Client: The target is an N-acetyltransferase from a Trueperaceae bacterium. Its site mixes greasy side chains with histidines and charged groups, so a binder must cover the former without stranding the latter. Here are the sequences, with residues numbered sequentially rather than by an antibody scheme.

Target: MSRASSSSEPEVKHNPAQQRFEIVLEEGTAVLVYMKVGDTLIFHHTEVPEALEGKGLASLLAKTGLDFVRENHITAGALCPFVKGYVEKHPEYQDLIKLRH

Starting nanobody: QVQLVESGGRLVQTGGSLRLSCAASGDTSGIKFWGWFRQAPGKEREFVAAIIVSGGGPYYADSVAGRFTISRDNAKNTVALQMNSLKPEDTAIYYCAATVLIHGVGPKEYWGQGTQVTVSS

Folding the sequences together gives this model.
Amino acid sequence: MSRASSSSEPEVKHNPAQQRFEIVLEEGTAVLVYMKVGDTLIFHHTEVPEALEGKGLASLLAKTGLDFVRENHITAGALCPFVKGYVEKHPEYQDLIKLRH
Amino acid sequence: QVQLVESGGRLVQTGGSLRLSCAASGDTSGIKFWGWFRQAPGKEREFVAAIIVSGGGPYYADSVAGRFTISRDNAKNTVALQMNSLKPEDTAIYYCAATVLIHGVGPKEYWGQGTQVTVSS
């Protein structure tokens, strides 16, 4: 049971083989998908199953992905609408963003 | 499987224009992302422009914003990159890429072979 310790904040897993960050729950899987180009992760798709909406999962995915970019000293592209909006609300990540609308 | 083929790259003068095209074939029904990328000699591949099928975009790298336009054709299996006001620093191999969402497997990326754009001063 990989999520027992995270009842108030689900575990985000990084799946590098699938180029995504994911939260796997009984009701479905929320994902933040990227494409790695050089030293940049281009976040281009965020998907949260309808049954999991309204639980802050997309925000948790975005935070985890951007923190990963910072910790690994690389850059990000905020191409999907959710991550773009997240960075607008969380300016501490703006220095990581190489690609803009 | 998706196959992408770029076309339209050639030699042009500074200030000139080019239009690149990328044709997709095969099982294209799951494409969620179209992008143009480029790689200049001695550099890493970099993002140029993208369209997100779910309603995001178009998006551009800062270096090309206002000069390049990405668009999809009516057929939805072709994307184009209109490049205006070209500069020598735009010289690169240009690659088309698409991400397909495959049910039960997840997203998969496909890349074209590239098309050479050379901008002479």
């Amino acid at each position: 049971m990989s999520r027992a310790s995270s009842s108030s904040e689900p575990e985000v897993k990084h799946n590098p083989a699938q180029q995504r960050f994911e939260i796997v729950l009984e009701e479905g899987t929320a994902v933040l998908v990227y494409m790695k180009v050089g030293d940049t992760l281009i976040f281009h798709h965020t998907e949260v199953p309808e049954a999991l909406e309204g639980k802050g999962l997309a925000s948790l995915l975005a935070k985890t992905g951007l923190d990963f970019v910072r910790e690994n000293h690389i850059t990000a592209g905020a191409l999907c609408p959710f991550v773009k909006g997240y960075v607008e609300k969380h300016p501490e990540y703006q220095d990581l963003i190489k690609l803009r609308h | 499987q998706v196959q992408l083929v770029e076309s339209g790259g050639r030699l042009v003068q500074t200030g000139g224009s080019l239009r690149l095209s990328c044709a997709a074939s095969g099982d294209t029904s799951g494409i969620k992302f179209w992008g143009w990328f480029r790689q200049a000699p001695g550099k890493e591949r970099e993002f140029v422009a993208a369209i997100i099928v779910s309603g995001g975009g178009p998006y551009y790298a800062d270096s090309v914003a206002g000069r390049f336009t990405i668009s999809r054709d009516n057929a939805k299996n072709t994307v184009a990159l209109q490049m205006n006001s070209l500069k020598p620093e735009d010289t690169a191999i240009y690659y088309c890429a698409a991400t397909v969402l495959i049910h039960g497997v997840g997203p998969k990326e496909y890349w074209g072979q590239g098309t050479q754009v050379t901008v002479s001063s």

Consultant: All structures and binding effects here are computed, not measured. Each step is compared with the parent sequence, the best design so far.

Client: Binder Ala50 grazes target Leu79. If we swap in A50Q, does the hold change?

Consultant: Yes, it is predicted to weaken. No reliable pose emerges, but glutamine may be too long or polar beside that leucine.

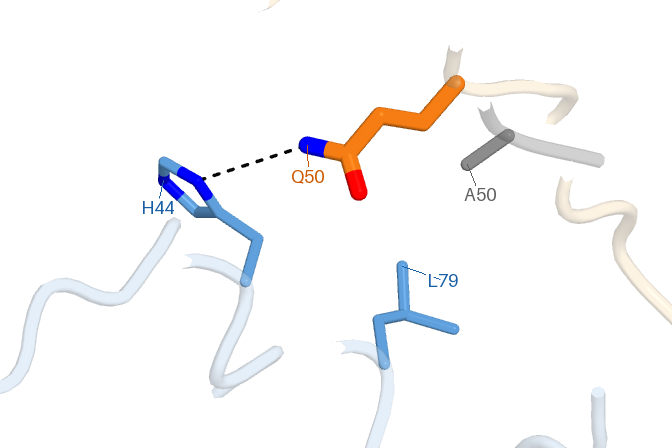
A50Q near target His44 and Leu79, with the old side chain gray, the new one orange and target residues blue. Dashes in these pictures mark polar contacts in a single prediction; the text follows the consensus of the predictions, so the two can differ.

Client: Binder Gly57 brushes target His101, Ala97 has no steady partner, and Glu109 hydrogen-bonds to target Gln19 and touches Met35. Would you expect G57Y+A97E+E109L to loosen the hold?

Consultant: No, the predicted hold is about unchanged. Tyr57 meets target Lys84 and hydrogen-bonds to His101, and Glu97 reaches Met35. Losing the Gln19 bond may offset those gains.

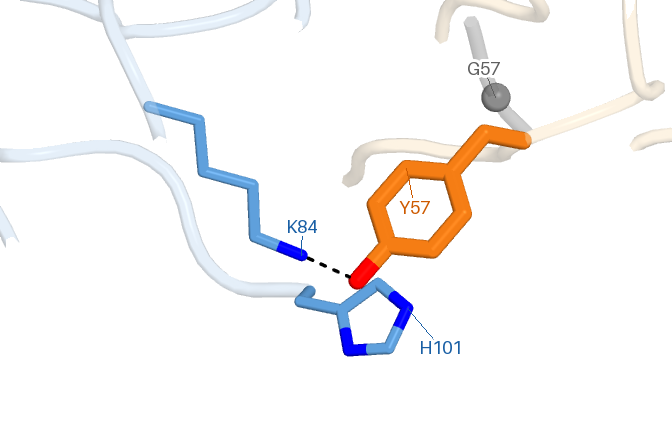
G57Y with target Lys84 and His101.

Client: Binder Phe33 rests on target Met35 and His44. Could F33N cost some grip?

Consultant: Yes, the modelled grip loosens. The pose is uncertain, but a small amide probably replaces that hydrophobic cover poorly.

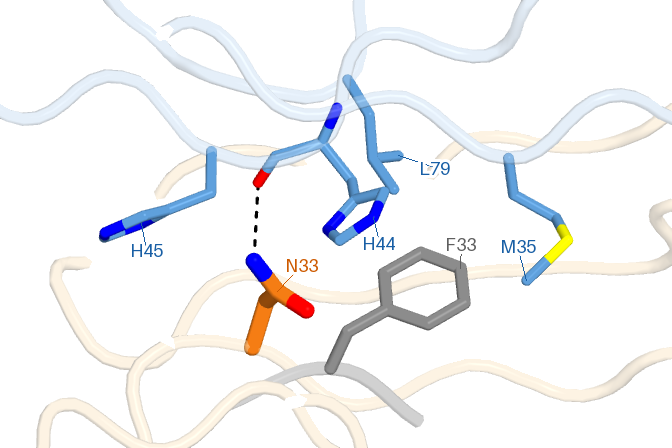
F33N with target Met35, His44, His45 and Leu79.

Client: Binder Leu101 skims target Glu47. With L101R, is binding tightened or loosened?

Consultant: Seemingly neither, in the prediction. Despite the opposite charge nearby, the arginine finds no steady partner.

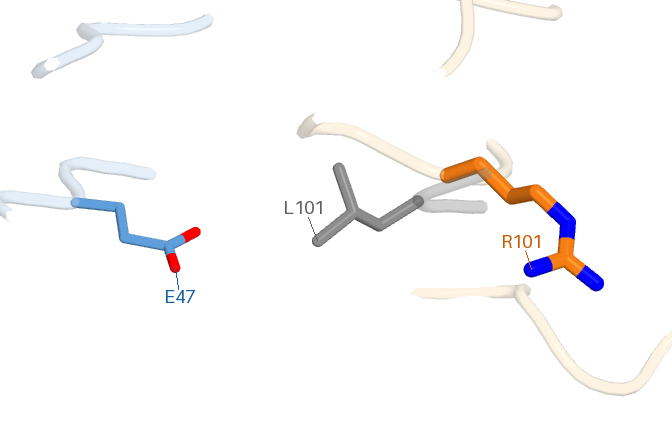
L101R with target Glu47.

Client: Binder Ile52 lies against target His44 and Leu79, Gly56 grazes Pro81, and Thr99 touches His44. Is I52T+G56P+T99S a gain, a loss or neutral?

Consultant: Neutral as computed, though without a trustworthy pose to explain why.

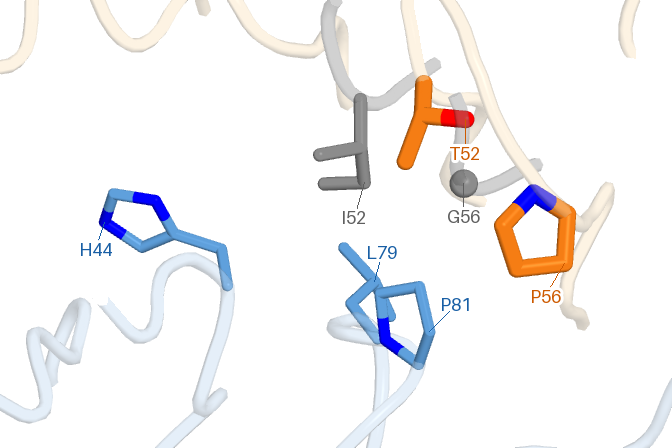
I52T and G56P with target His44, Leu79 and Pro81.

Client: Binder Glu109 still contacts target Gln19 and Met35. Tell me whether E109N gains or loses affinity.

Consultant: It gains predicted affinity and becomes the parent sequence. The shorter, neutral asparagine keeps both the hydrogen bond and the methionine contact, so contacts alone don't explain the gain.

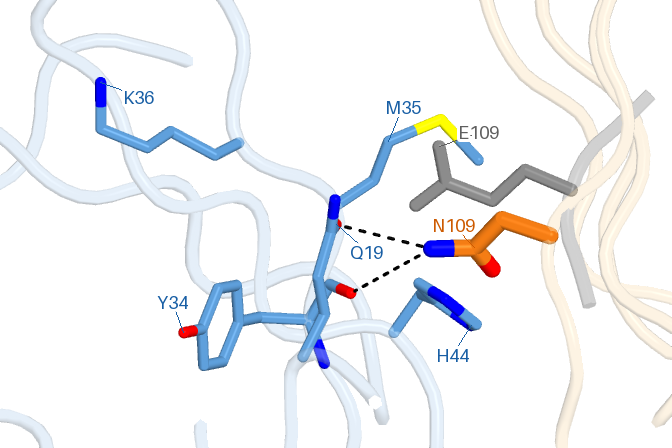
E109N with target Gln19, Tyr34, Met35, Lys36 and His44.

Client: If we swap in I52L, where the binder meets target His44 and Leu79, does it hold differently?

Consultant: Not really, by the prediction. Leucine only brushes those residues, Cys80 and Pro81, suggesting that a snug fit here is dispensable.

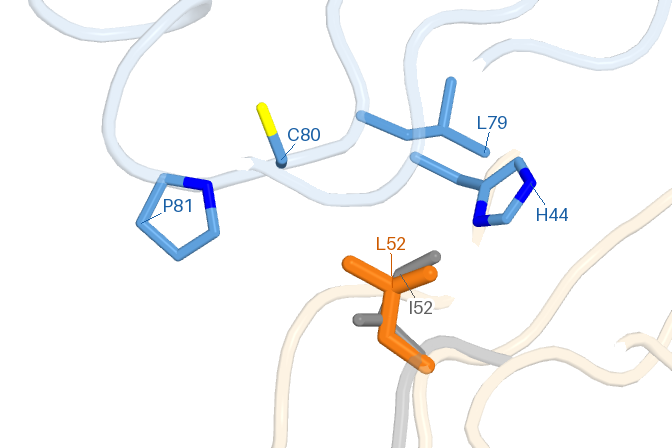
I52L with target His44, Leu79, Cys80 and Pro81.

Client: Binder Ile52 and Asn109 keep those partners, and Pro58 skims target His101. Would you expect I52F+P58I+N109S to loosen the hold?

Consultant: Yes, it is expected to loosen. Phe52 keeps only target Leu79, Ile58 has no steady contact, and Ser109 loses Gln19 and most of its Met35 contact. That thinner coverage may be responsible, but no mutation is isolated.

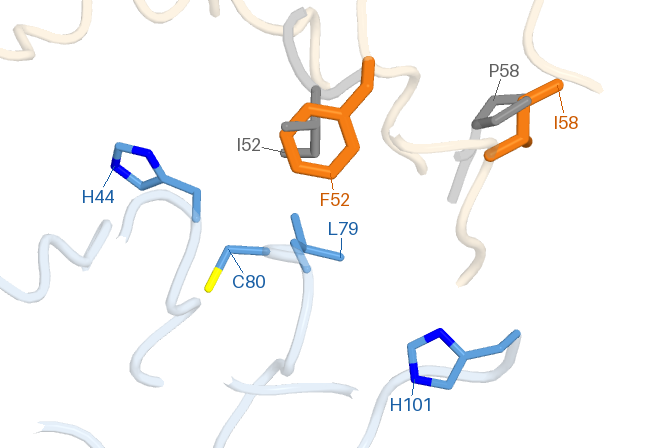
I52F and P58I with target His44, Leu79, Cys80 and His101.

Client: Binder Lys32 has no steady partner, and Thr99 touches target His44. Could K32H+T99V cost some grip?

Consultant: No, the predicted grip tightens greatly, and both mutations enter the parent sequence. His32 hydrogen-bonds to the backbone and side chain of target His44 and leans on His45. Val99, with a methyl replacing threonine's hydroxyl, covers target Met35 as well as His44. Binder Asp62 also gains a salt bridge to target Arg100. Polar pairing beside hydrophobic cover plausibly suits this strand, though the two mutations share the credit.

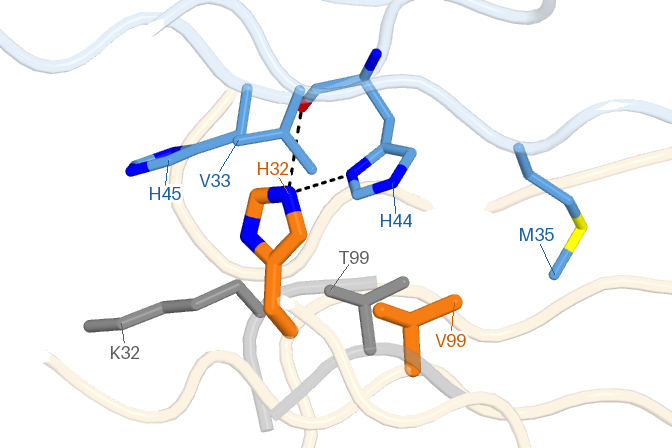
K32H and T99V with target Val33, Met35, His44 and His45.

Client: Binder His103 makes no lasting contact. With H103T, is binding tightened or loosened?

Consultant: Neither, as modelled. Threonine doesn't engage the target either.

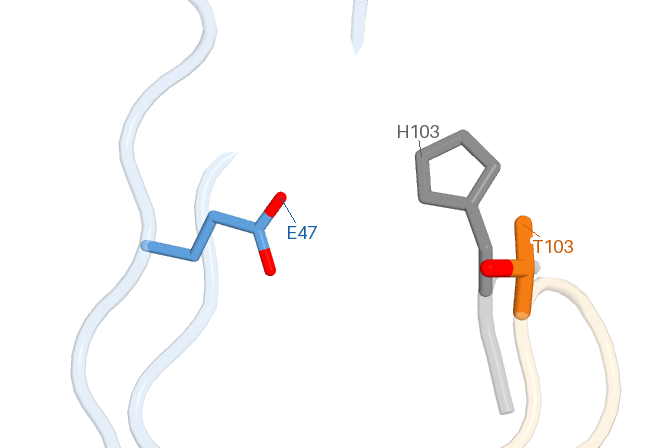
H103T with target Glu47.

Client: Binder Ala50 grazes target Leu79, and Leu101 now rests on target His45. How would you label A50L+L101R?

Consultant: A large predicted loss. Leu50 presses on target Leu79, Arg101 scarcely reaches His45, and binder His32 loses a His44 hydrogen bond and its His45 contact. Both larger residues at position 50 accompany losses, suggesting crowding. However, L101R, harmless earlier, now removes a contact and may contribute.

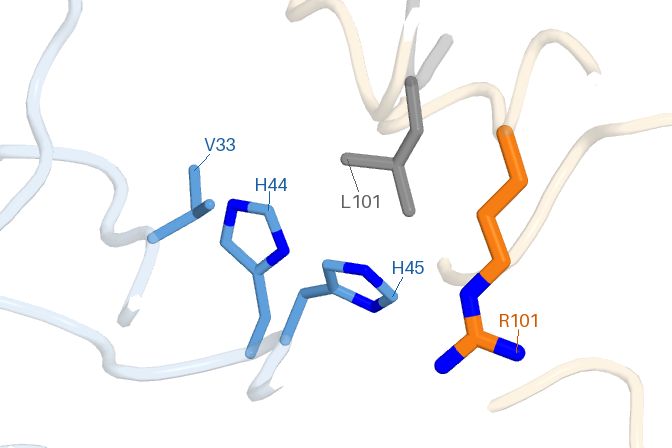
L101R with target Val33, His44 and His45.

Client: Binder Phe33 touches target His44, Ile52 brushes His44 and Leu79, and Asn109 contacts Gln19 and Met35. Does F33N+I52Y+N109F gain or lose affinity?

Consultant: It loses a great deal of predicted affinity, and the pose changes. Tyr52 hydrogen-bonds to the backbone of target Lys36, Phe109 lands among Met35, Ile42, Leu79 and Leu99, and Asn33 hardly touches anything. These contacts seem unable to replace the former arrangement, and F33N is already unfavorable alone.

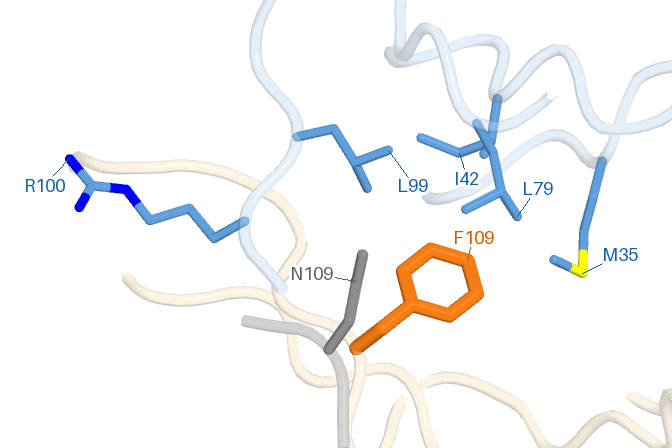
N109F with target Met35, Ile42, Leu79, Leu99 and Arg100, the old binder laid onto the new pose.

Client: Binder His32 engages target His44 and His45, while Val99 covers Met35 and His44. If we swap in H32N+V99L, does the hold change?

Consultant: Yes, the computed hold is far weaker, with no dependable pose. Asparagine may not reproduce the ring's interactions, or leucine may be too large.

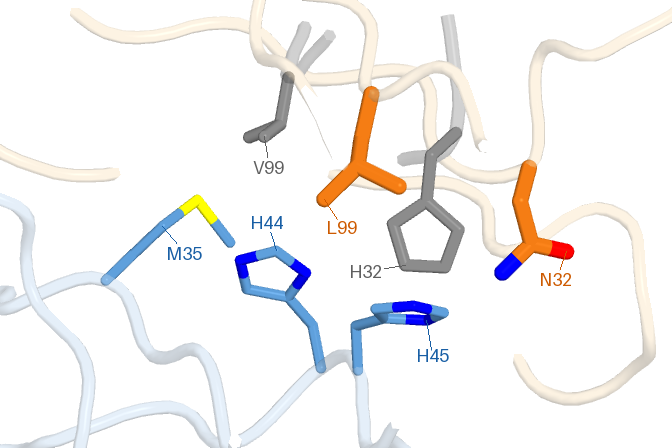
H32N and V99L with target Met35, His44 and His45.

Client: Binder Gly55 has no steady partner, and Val99 still covers target Met35 and His44. Would you expect G55P+V99D to loosen the hold?

Consultant: Yes, sharply, in the prediction. Asp99 hydrogen-bonds to target His44 but gives up Met35, and binder His32 loses its bond to the target backbone. Pro55 just grazes target Pro81. Burying a charge is probably costly, though the proline may also strain its loop.

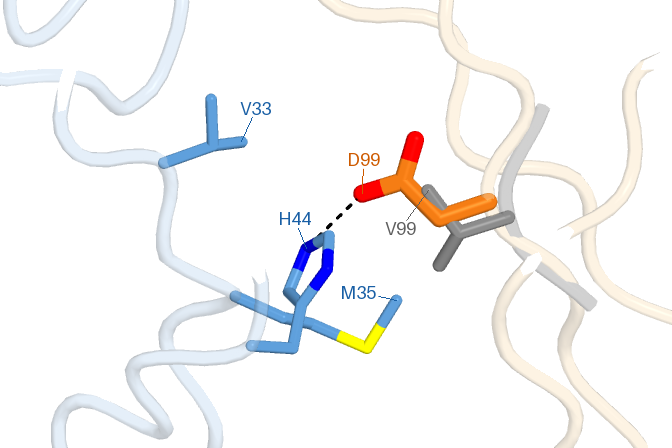
V99D with target Val33, Met35 and His44.

Client: Binder Gly106 skims target Arg20. Could G106D cost some grip?

Consultant: No, the modelled grip tightens, and G106D joins the parent sequence. The aspartate forms a salt bridge with target Arg20. Binder Gly104 and Val105 gain backbone hydrogen bonds to target His45 and Arg20 respectively, and Val105 meets Val31. The charge pair probably helps seat this stretch of CDR3.

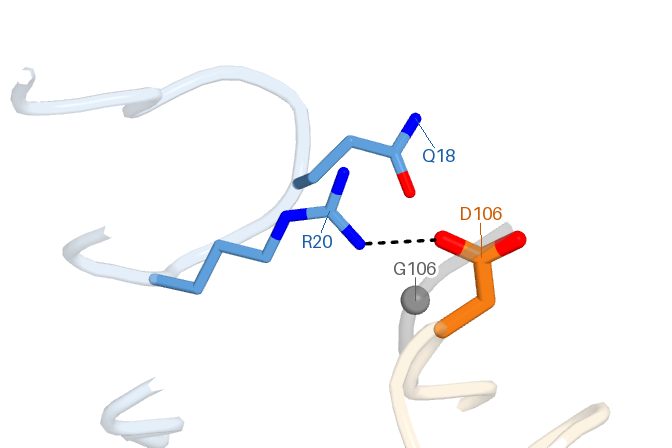
G106D with target Gln18 and Arg20.

Client: Binder Phe33 now touches target Met35, His44 and Leu79, Pro58 brushes His101, and Val105 contacts Arg20 and Val31. With F33L+P58T+V105I, is binding tightened or loosened?

Consultant: Tightened, by the look of the prediction, so all three enter the parent sequence. Leu33 keeps only target His44, with binder Val99 covering Met35. Thr58 grazes target Arg100 and His101, and Ile105 keeps valine's contacts. Nothing there clearly explains the gain, but position 33 apparently needs no aromatic ring.

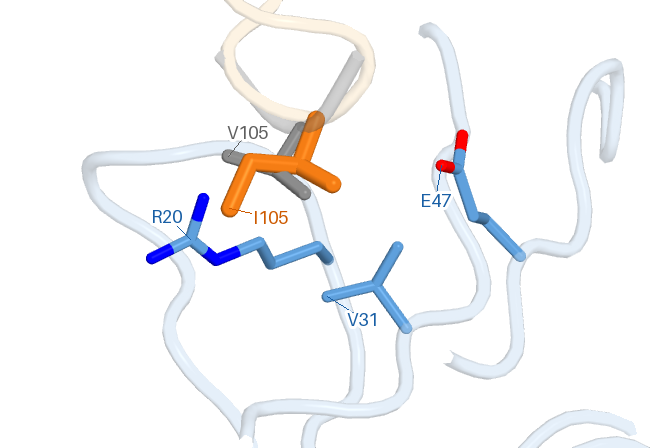
V105I with target Arg20, Val31 and Glu47.

Client: Binder Trp34 and Ser54 lack steady partners, and Gly104's backbone hydrogen-bonds to target His45. Is W34I+S54R+G104P a gain, a loss or neutral?

Consultant: Neutral as computed, so the parent sequence stays. None of the new residues engages the target steadily, and both the His45 bond and the Arg20 salt bridge disappear. A new bond from binder Tyr59 to the backbone of target Leu79 may compensate.

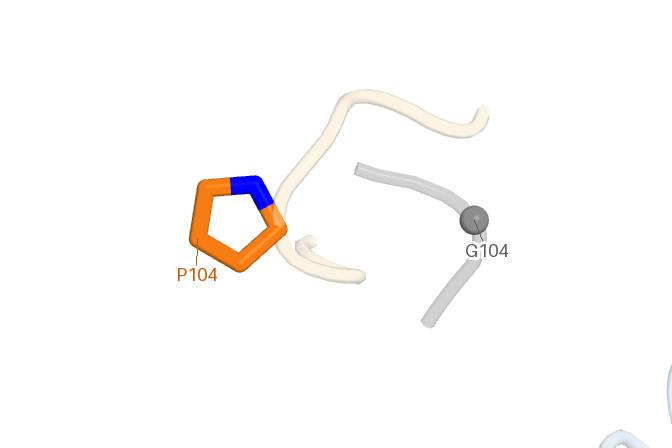
G104P, with the old binder laid onto the new pose.

Client: Which design is best overall?

Consultant: The one carrying K32H+F33L+P58T+T99V+V105I+G106D+E109N. It is predicted to bind far better than the start, with a confidently modelled interface.

Final sequence: QVQLVESGGRLVQTGGSLRLSCAASGDTSGIHLWGWFRQAPGKEREFVAAIIVSGGGTYYADSVAGRFTISRDNAKNTVALQMNSLKPEDTAIYYCAAVVLIHGIDPKNYWGQGTQVTVSS

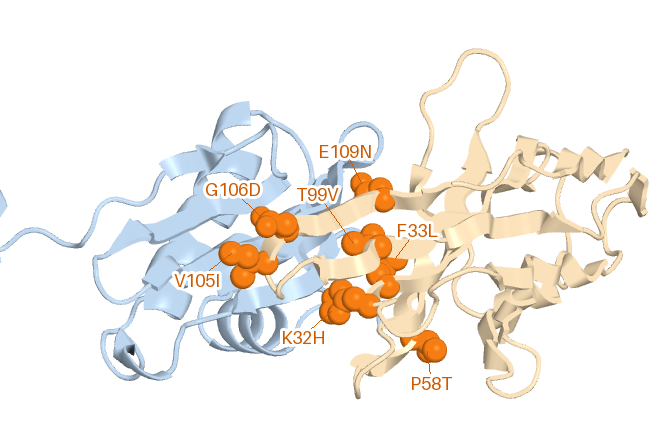
The final complex, with the target pale blue, the binder pale orange and changed side chains as orange spheres.

Client: What does this target want from a binder?

Consultant: The predictions favor histidine at binder position 32, hydrogen-bonding to target His44 and touching His45, together with a compact hydrophobic valine at 99 over Met35 and His44. They favor leucine or phenylalanine at 33, a small residue at 50 and asparagine at 109. Binder Phe37 and Phe47 cover the greasy surface of target Met35, Val37, Ile42, Leu79 and Leu99. At the edges, binder Asp106 and Asp62 pair with target Arg20 and Arg100, while Ile105 covers Val31.

They disfavor asparagine at binder position 33 and glutamine at 50. Leucine at 50, asparagine at 32, leucine or aspartate at 99, aromatics at 52, and serine or phenylalanine at 109 are also suspect, although each appears only alongside other mutations.